# A minibinder for a Sphingomonas DUF3617 domain-containing protein

The target is a DUF3617 domain-containing protein from Sphingomonas.

Target sequence: MRATIVLAATALALAGCQSAAEKHAAETGEIDVTNAKTDEVTGLIKAASAKTAVQPGLWKATLTIDAVDVGPGADNARQLEIAKGLERDATECRTAEQLKPFDIDRLEKAAGECTFIRYVAKGGKVDARIQCSKPNAPVTTIEIAGTTGATGFDVTTQNTTGVAGRPGYSLVKMRSTGSRVGECPVQAKG

Starting binder: MKKFIFNITSIVLPFVHSFDYSEFEDKLEEIIEKYKKSGEDEEQLFRLLENIILSMFIQFDFDEQ

The two are predicted to dock like this:
């Protein structure tokens, strides 16, 4: 229907016309935006997904909690020790059905309306800064940096809620690393 | 306590396929009980745990795309 775009240009532009940035993302897997809203970034991530998807299979992954801060007057070393009880080191089967684009709608349900101050993904490197807020709640600032690829990742996140010295403040820094180590184990049925 | 955990995990759970929700809840309960026995501020604990849960969701959601 390329030759008859006269009708489609008006209606399809309103219903889901692919932006130039989405076309670039689909062709290269690359995203580089600032001050973007959830709908824009969701579209870019979906467009890029065929070029950026991790490979299904057996993965070894770790999650470490590298820093916590719950404010002045807290014993933050003790808080970190407590938090490290939630660190993970696991080998897990990841199927194609489990590997889905970053679900920003779900992020917004958890953290409130988000603005992507920066979202850069290219050359296997990621660098993002996201601010989310709910009415009458402290602002959440999420910073993501690291590397991703079909068979490995090494990603650090820092999540800051509120402002140091005020009620509701907290900061958590995590690092996750993973690598694909083979095929998923064959259980008797598959 | 479980109500708090269920609220945030119900938002994230449908996407986390490699994450054993029951095991995670058990681990959180264990930490909470130990923390209460030490006499620490429960509100501070809840702030920390809420941030950790959100952070883990973001980390897993991002890493698995």
């Amino acid at each position: 229907m390329r030759a008859t775009i006269v009708l489609a240009a008006t209606a399809l532009a309103l219903a889901g016309c692919q932006s130039a940035a989405e076309k670039h993302a689909a062709e290269t897997g690359e995203i580089d935006v600032t001050n973007a809203k959830t709908d824009e970034v969701t579209g870019l991530i979906k467009a890029a997904s065929a070029k950026t998807a991790v490979q299904p299979g057996l993965w070894k992954a770790t999650l470490t909690i590298d820093a916590v801060d719950v404010g002045p007057g807290a014993d933050n070393a003790r808080q970190l020790e407590i938090a490290k009880g939630l660190e993970r080191d696991a080998t897990e089967c990841r199927t194609a059905e489990q590997l889905k684009p970053f679900d920003i709608d779900r992020l917004e349900k958890a953290a409130g309306e988000c603005t992507f101050i920066r979202y850069v993904a290219k050359g296997g490197k990621v660098d993002a800064r996201i601010q989310c807020s709910k009415p009458n709640a402290p602002v959440t600032t999420i910073e993501i940096a690291g590397t991703t690829g079909a068979t490995g990742f090494d990603v650090t996140t820092q999540n800051t809620t509120g402002v140091a010295g005020r009620p509701g403040y907290s900061l958590v820094k995590m690092r996750s690393t993973g690598s694909r180590v083979g095929e998923c184990p064959v259980q008797a049925k598959g | 306590m479980k109500k708090f955990i269920f609220n945030i995990t119900s938002i994230v759970l449908p996407f986390v396929h490699s994450f054993d929700y029951s095991e995670f809840e058990d681990k959180l309960e264990e930490i909470i009980e130990k923390y209460k026995k030490s006499g620490e501020d429960e509100e501070q604990l809840f702030r920390l745990l809420e941030n950790i849960i959100l952070s883990m969701f973001i980390q897993f959601d991002f890493d698995e795309q």

All structures and effects on binding described here are computed predictions, not experimental measurements.

## The faces of helices 2 and 3

What does I31V/Y35F do in the binder's second helix?

Result: Predicted affinity increases, and this mutant becomes the running best. V31 still rests on target G85 and L86 but leaves I82. F35 gives up tyrosine's hydrogen bond to target Q79, keeps its packing against Q79 and I82, and adds A83. This largely nonpolar patch may suit a plain ring, though neither change is tested alone.

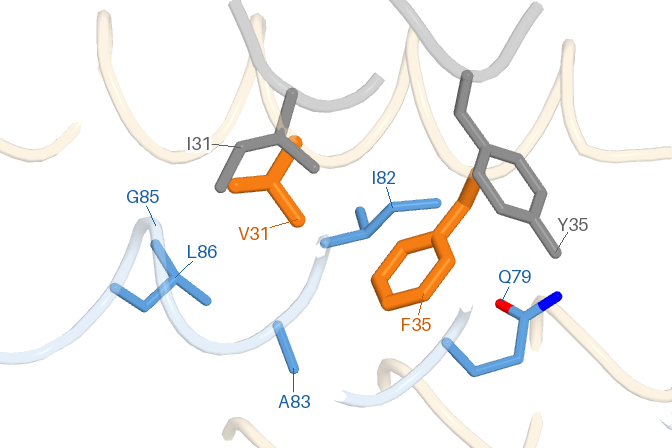
Y35F and I31V beside target Q79, I82, A83, G85 and L86, with old side chains gray, new ones orange and target residues blue. Only one of the repeated predictions is pictured each time, with dashes for its possible hydrogen bonds; a bond that most other predictions lack is treated as absent in the text.

How does N51L/D61Q, in helix 3, compare?

Result: It is predicted to bind more tightly, and both changes are kept. L51 trades asparagine's hydrogen bonds for broader packing, adding target T160 and L171 to its neighbours N159, S170 and V172. D61 lies against target D103, whereas Q61 hydrogen-bonds to that residue's backbone and touches F102. Both the wider packing and the removal of an acid beside another acid could help.

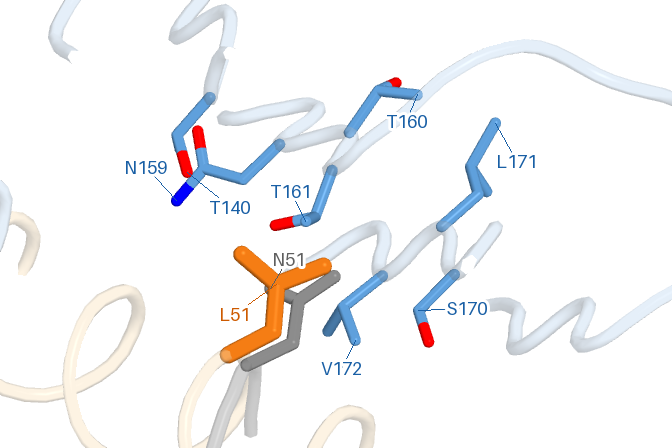
N51L among target N159, T160, S170, L171 and V172.

## The end of helix 3 and the loops

What follows from L28I/D63P?

Result: The mutant is predicted to bind worse and is set aside. I28 touches target L86 just as leucine does. P63 stays against target F153 but loses aspartate's salt bridge to R94, which seems the likelier cost.

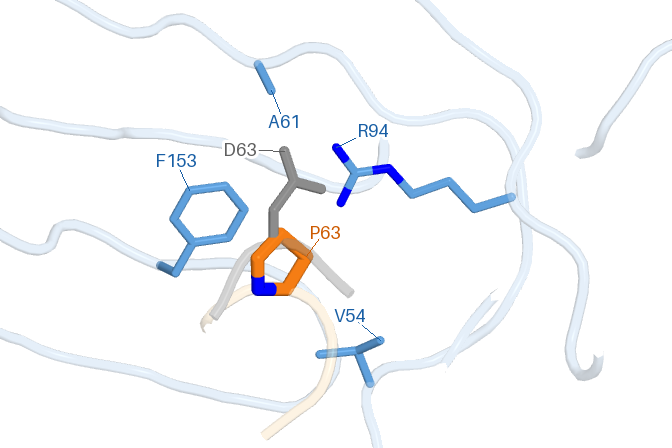
D63P near target R94 and F153.

What about F19M in a loop, with K27R in helix 2?

Result: Predicted affinity is about the same, so the running best stands. Methionine replaces phenylalanine against target R88. K27 only grazes the target, while R27 lies on L86 and hydrogen-bonds to the backbone of G85 and E87. These bonds bring no evident net gain, perhaps because they compete with water.

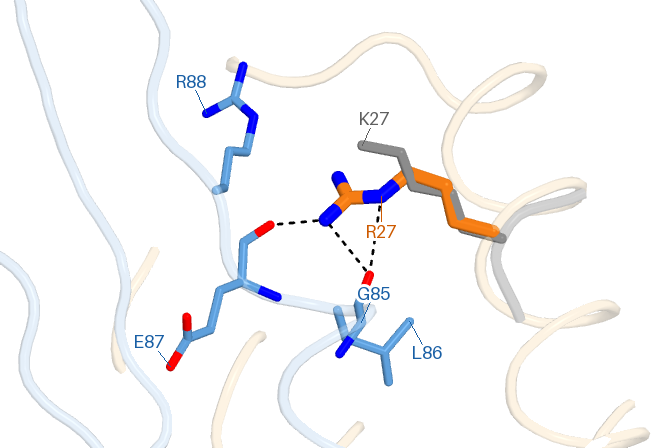
K27R alongside target G85, L86, E87 and R88.

How does F19I/D63E fare?

Result: The pair is predicted to improve binding and joins the running best. I19 makes only faint contact with target R88, where F19 packs. Glutamate, one carbon longer than aspartate, keeps target R94 and F153 and also forms a salt bridge with R88. Reaching both arginines plausibly explains the gain, although I19 may contribute.

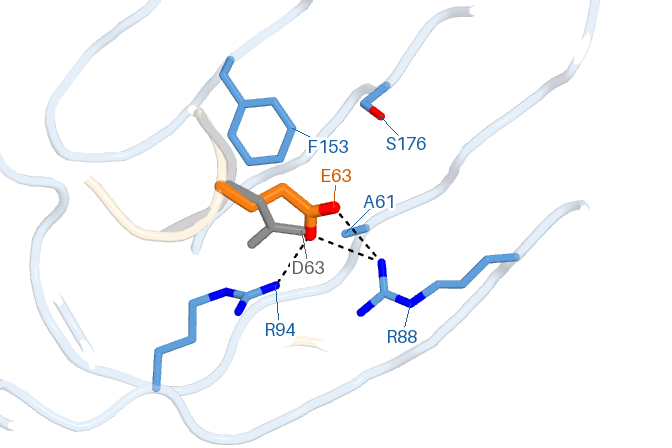
D63E with target R88, R94 and F153.

What happens with E40Q/F62N, in the loop before helix 3 and near its end?

Result: Predicted affinity decreases, and the mutant is dropped. Q40 exchanges a hydrogen bond to the backbone of target D75 for contact with Q79. F62 fills a hydrophobic pocket of target F102, V126, I144 and V155, which the small, polar N62 hardly touches. Leaving that pocket unfilled is probably the main loss.

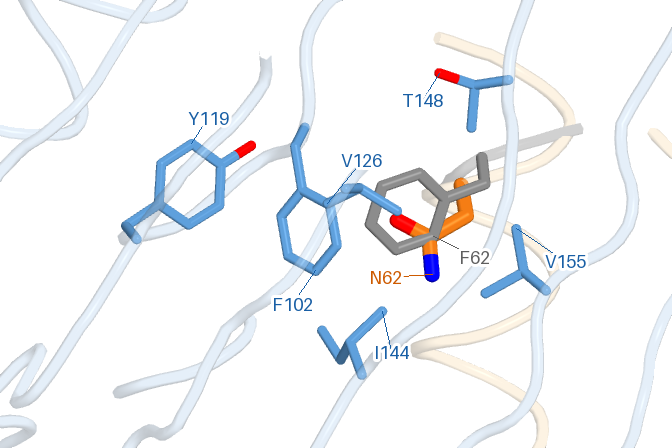
F62N amid target F102, V126, I144 and V155.

## Helix 1 and the flanks of the interface

Where does I11R/H17Y, in helix 1 and the following loop, leave the design?

Result: It is inferior by the score and is not kept. I11 packs against target K109 and A110, and H17 against Q98, but neither replacement holds a lasting contact. Binder S18 also loses its hydrogen bonds to target R88 and R94. Arginine may be unwelcome near the positively charged K109.

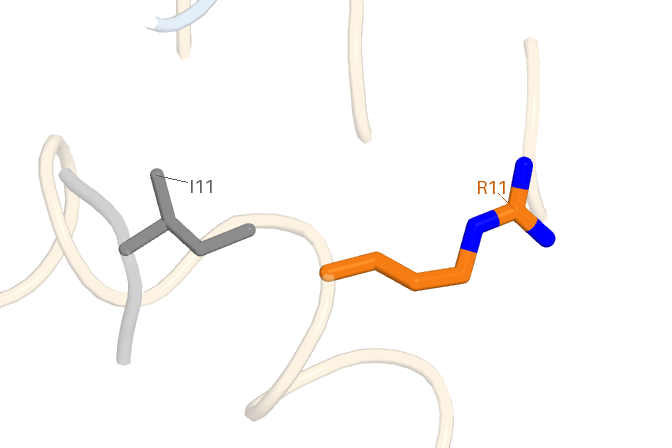
I11R, with the old binder overlaid on the new pose and no target residue near enough to draw.

What comes of F35W/Q59Y, in helices 2 and 3?

Result: This mutant is predicted to bind far more weakly and is discarded. W35 retains phenylalanine's contacts and adds hydrogen bonds to target Q79. Q59 hydrogen-bonds to the side chains of target T157 and S176 and the backbone of V155 and M174. Y59 loses the bonds to S176 and V155 but makes others and also touches L63 and R175. The contacts alone do not explain so large a fall; the bulkier rings may crowd their sites.

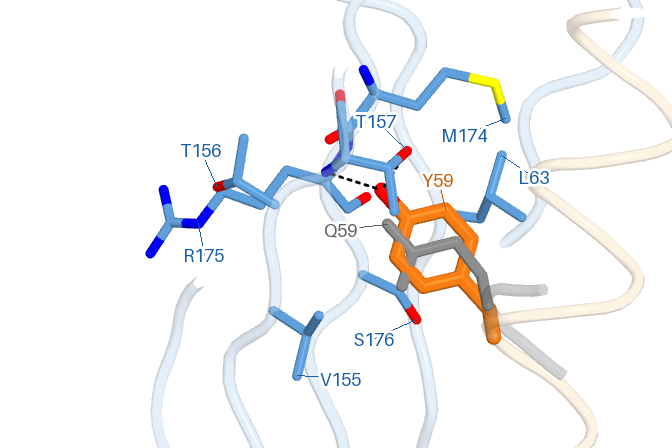
Q59Y against target L63, V155, T157, M174, R175 and S176.

Does I11V/V12A, in helix 1, make a difference?

Result: Predicted binding is essentially unchanged, and the running best remains. V11 preserves the packing on target K109 and A110 and adds a backbone hydrogen bond with R106. A12 loses only valine's slight contact with R106 and A110. Smaller nonpolar residues appear adequate here.

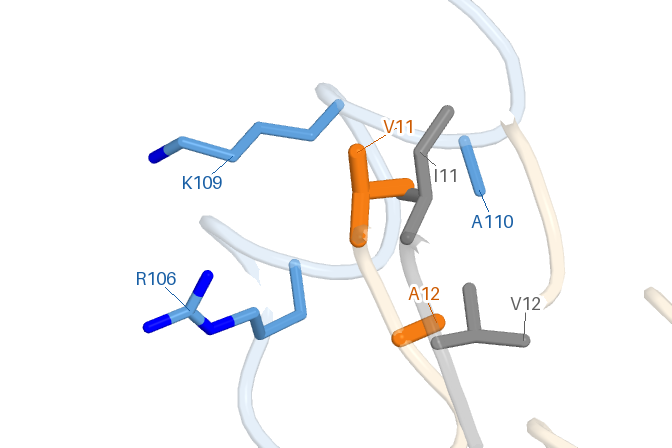
I11V and V12A near target R106, K109 and A110.

And K34L/E64F, in helices 2 and 3?

Result: The score is about level, so neither change is adopted. Leucine packs on target I82 as lysine does. F64 adds contact with target R94 and keeps the backbone-to-backbone hydrogen bond with K100, which needs no particular side chain.

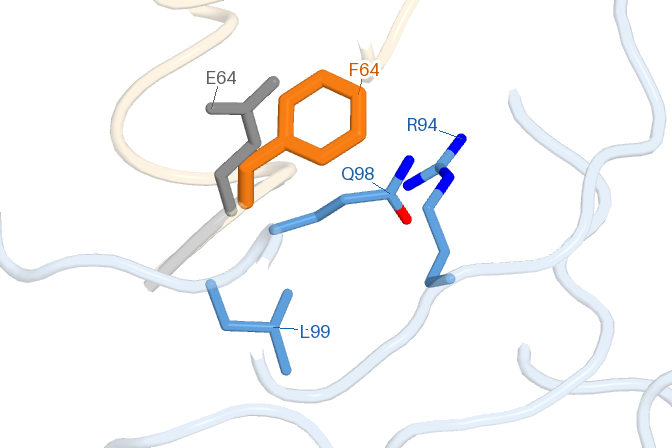
E64F beside target R94, Q98 and L99.

What is the effect of F15L/F57L, in the loop after helix 1 and in helix 3?

Result: It is predicted to impair binding and is left behind. The leucines keep the same target partners: R106 for position 15, and R106 and L107 for position 57. Binder S18, however, loses its bonds to target R88 and R94. Flat aromatic rings may cover the arginine of target R106 better than leucine can.

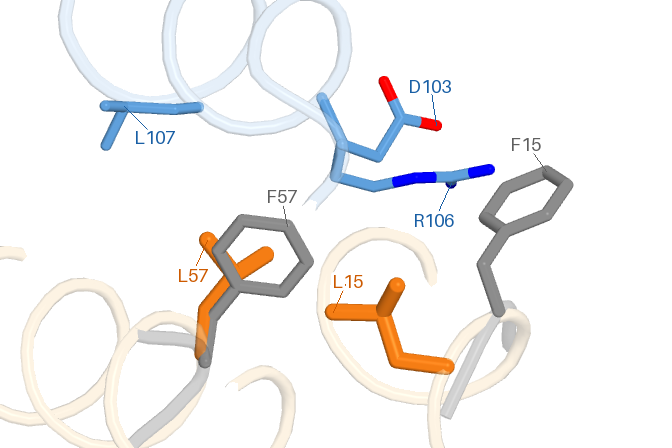
F57L and F15L around target D103, R106 and L107.

## Within helices 2 and 3

How does the design respond to K27F/L48P?

Result: Predicted affinity decreases sharply, and the mutant is abandoned. F27 loses even lysine's faint contacts. P48 still touches target V68, V70 and Q79, but the binder shifts, and its I11 and F15 lose their packing. Proline lacks the backbone NH that a helix needs, so distortion of helix 3 is a likely cause.

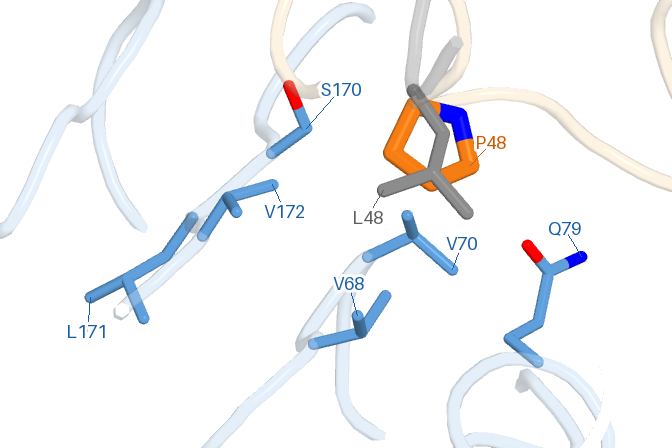
L48P near target V68, V70 and Q79.

What does V31P/I52M bring?

Result: The mutant is predicted to bind much worse and is not carried forward. P31 keeps target L86 but loses G85. M52 keeps isoleucine's contact with target V172 and extends to A83 and L86. Proline probably disturbs helix 2, which could mask any benefit of methionine.

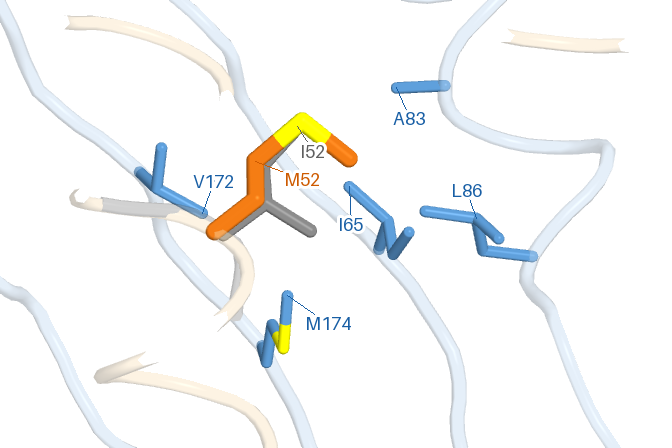
I52M among target A83, L86 and V172.

## Around target R88 and R94

How does L45M/E63P, in helix 3, turn out?

Result: It is predicted to bind more weakly, so the running best holds. L45 just brushes target Q79, and M45 has no stable contact. P63 keeps target F153 but forfeits the salt bridges to R88 and R94. Both mutants with proline here lose ground, consistent with a need for the acid, an undisturbed backbone, or both.

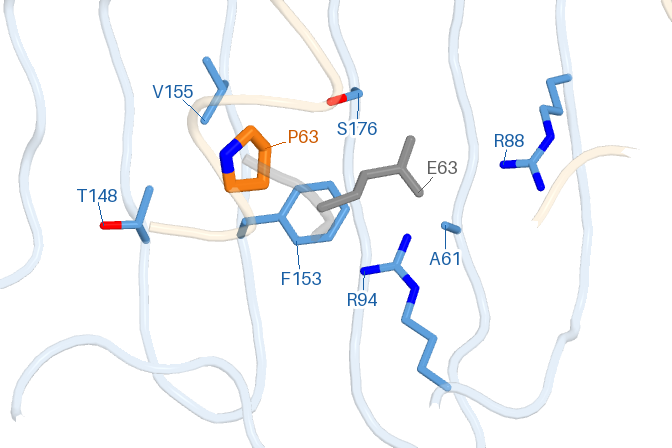
E63P with target R88, R94 and F153.

What does S18R/F35W do, in the loop and helix 2?

Result: Predicted affinity decreases, and neither change is kept. R18 forms a salt bridge with target E92, but loses serine's hydrogen bond to R94 and puts positive charge near R88 and R94. Binder E63 also loses its bridge to R88. W35 touches target I82 and A83 but leaves Q79. Repulsion is a plausible cause, yet both mutants containing W35 are inferior, so tryptophan may share the cost.

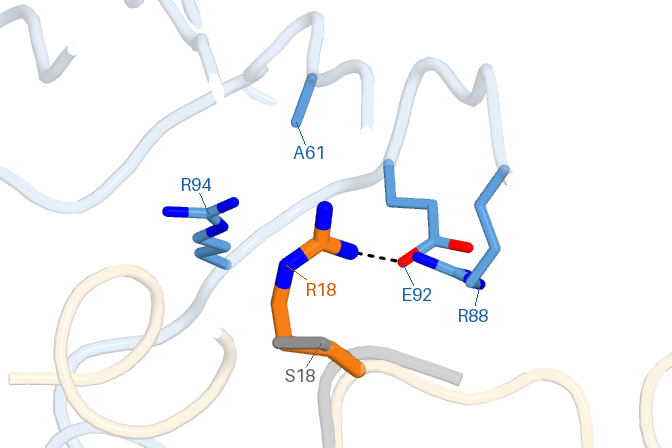
S18R near target R88, E92 and R94.

## The whole interface

The overall best carries F19I/I31V/Y35F/N51L/D61Q/D63E and is predicted to bind far more tightly than the starting binder, with a confidently modelled interface.

Final binder: MKKFIFNITSIVLPFVHSIDYSEFEDKLEEVIEKFKKSGEDEEQLFRLLELIILSMFIQFQFEEQ

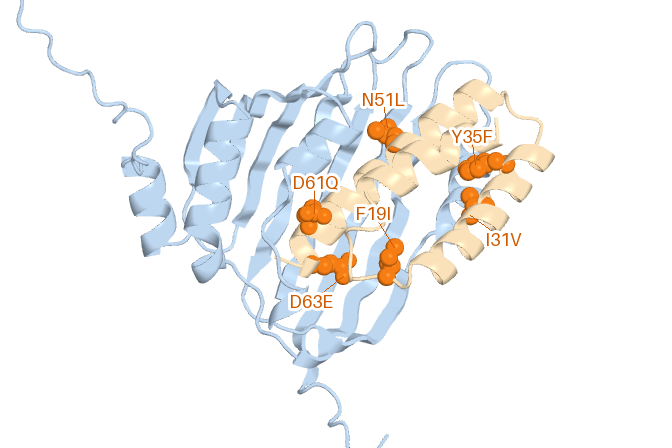
The final complex, with the target pale blue, the binder pale orange and side chains that differ from the start as orange spheres.

Because the changes come in pairs, preferences at single positions are inferences. The predictions favor an intact helix 3 with a largely hydrophobic face: L48 on target V68 and V70, L51 across N159 and S170 to V172, F57 on R106 and L107, and F62 in the pocket of F102, V126, I144 and V155. Its polar positions suit glutamine at 59 for hydrogen bonds to target T157 and S176, neutral glutamine at 61 beside D103, and glutamate at 63 to reach R88 and R94.

Elsewhere, the predictions favor binder V31 and F35 on the target helix running from Q79 to L86, a nonpolar residue at 11, phenylalanine at 15 and serine at 18. They disfavor proline at binder positions 31, 48 and 63, arginine at 11 or 18 near the target's positive charges, a small polar residue at 62, and extra bulk at 35 and 59, even when it adds contacts.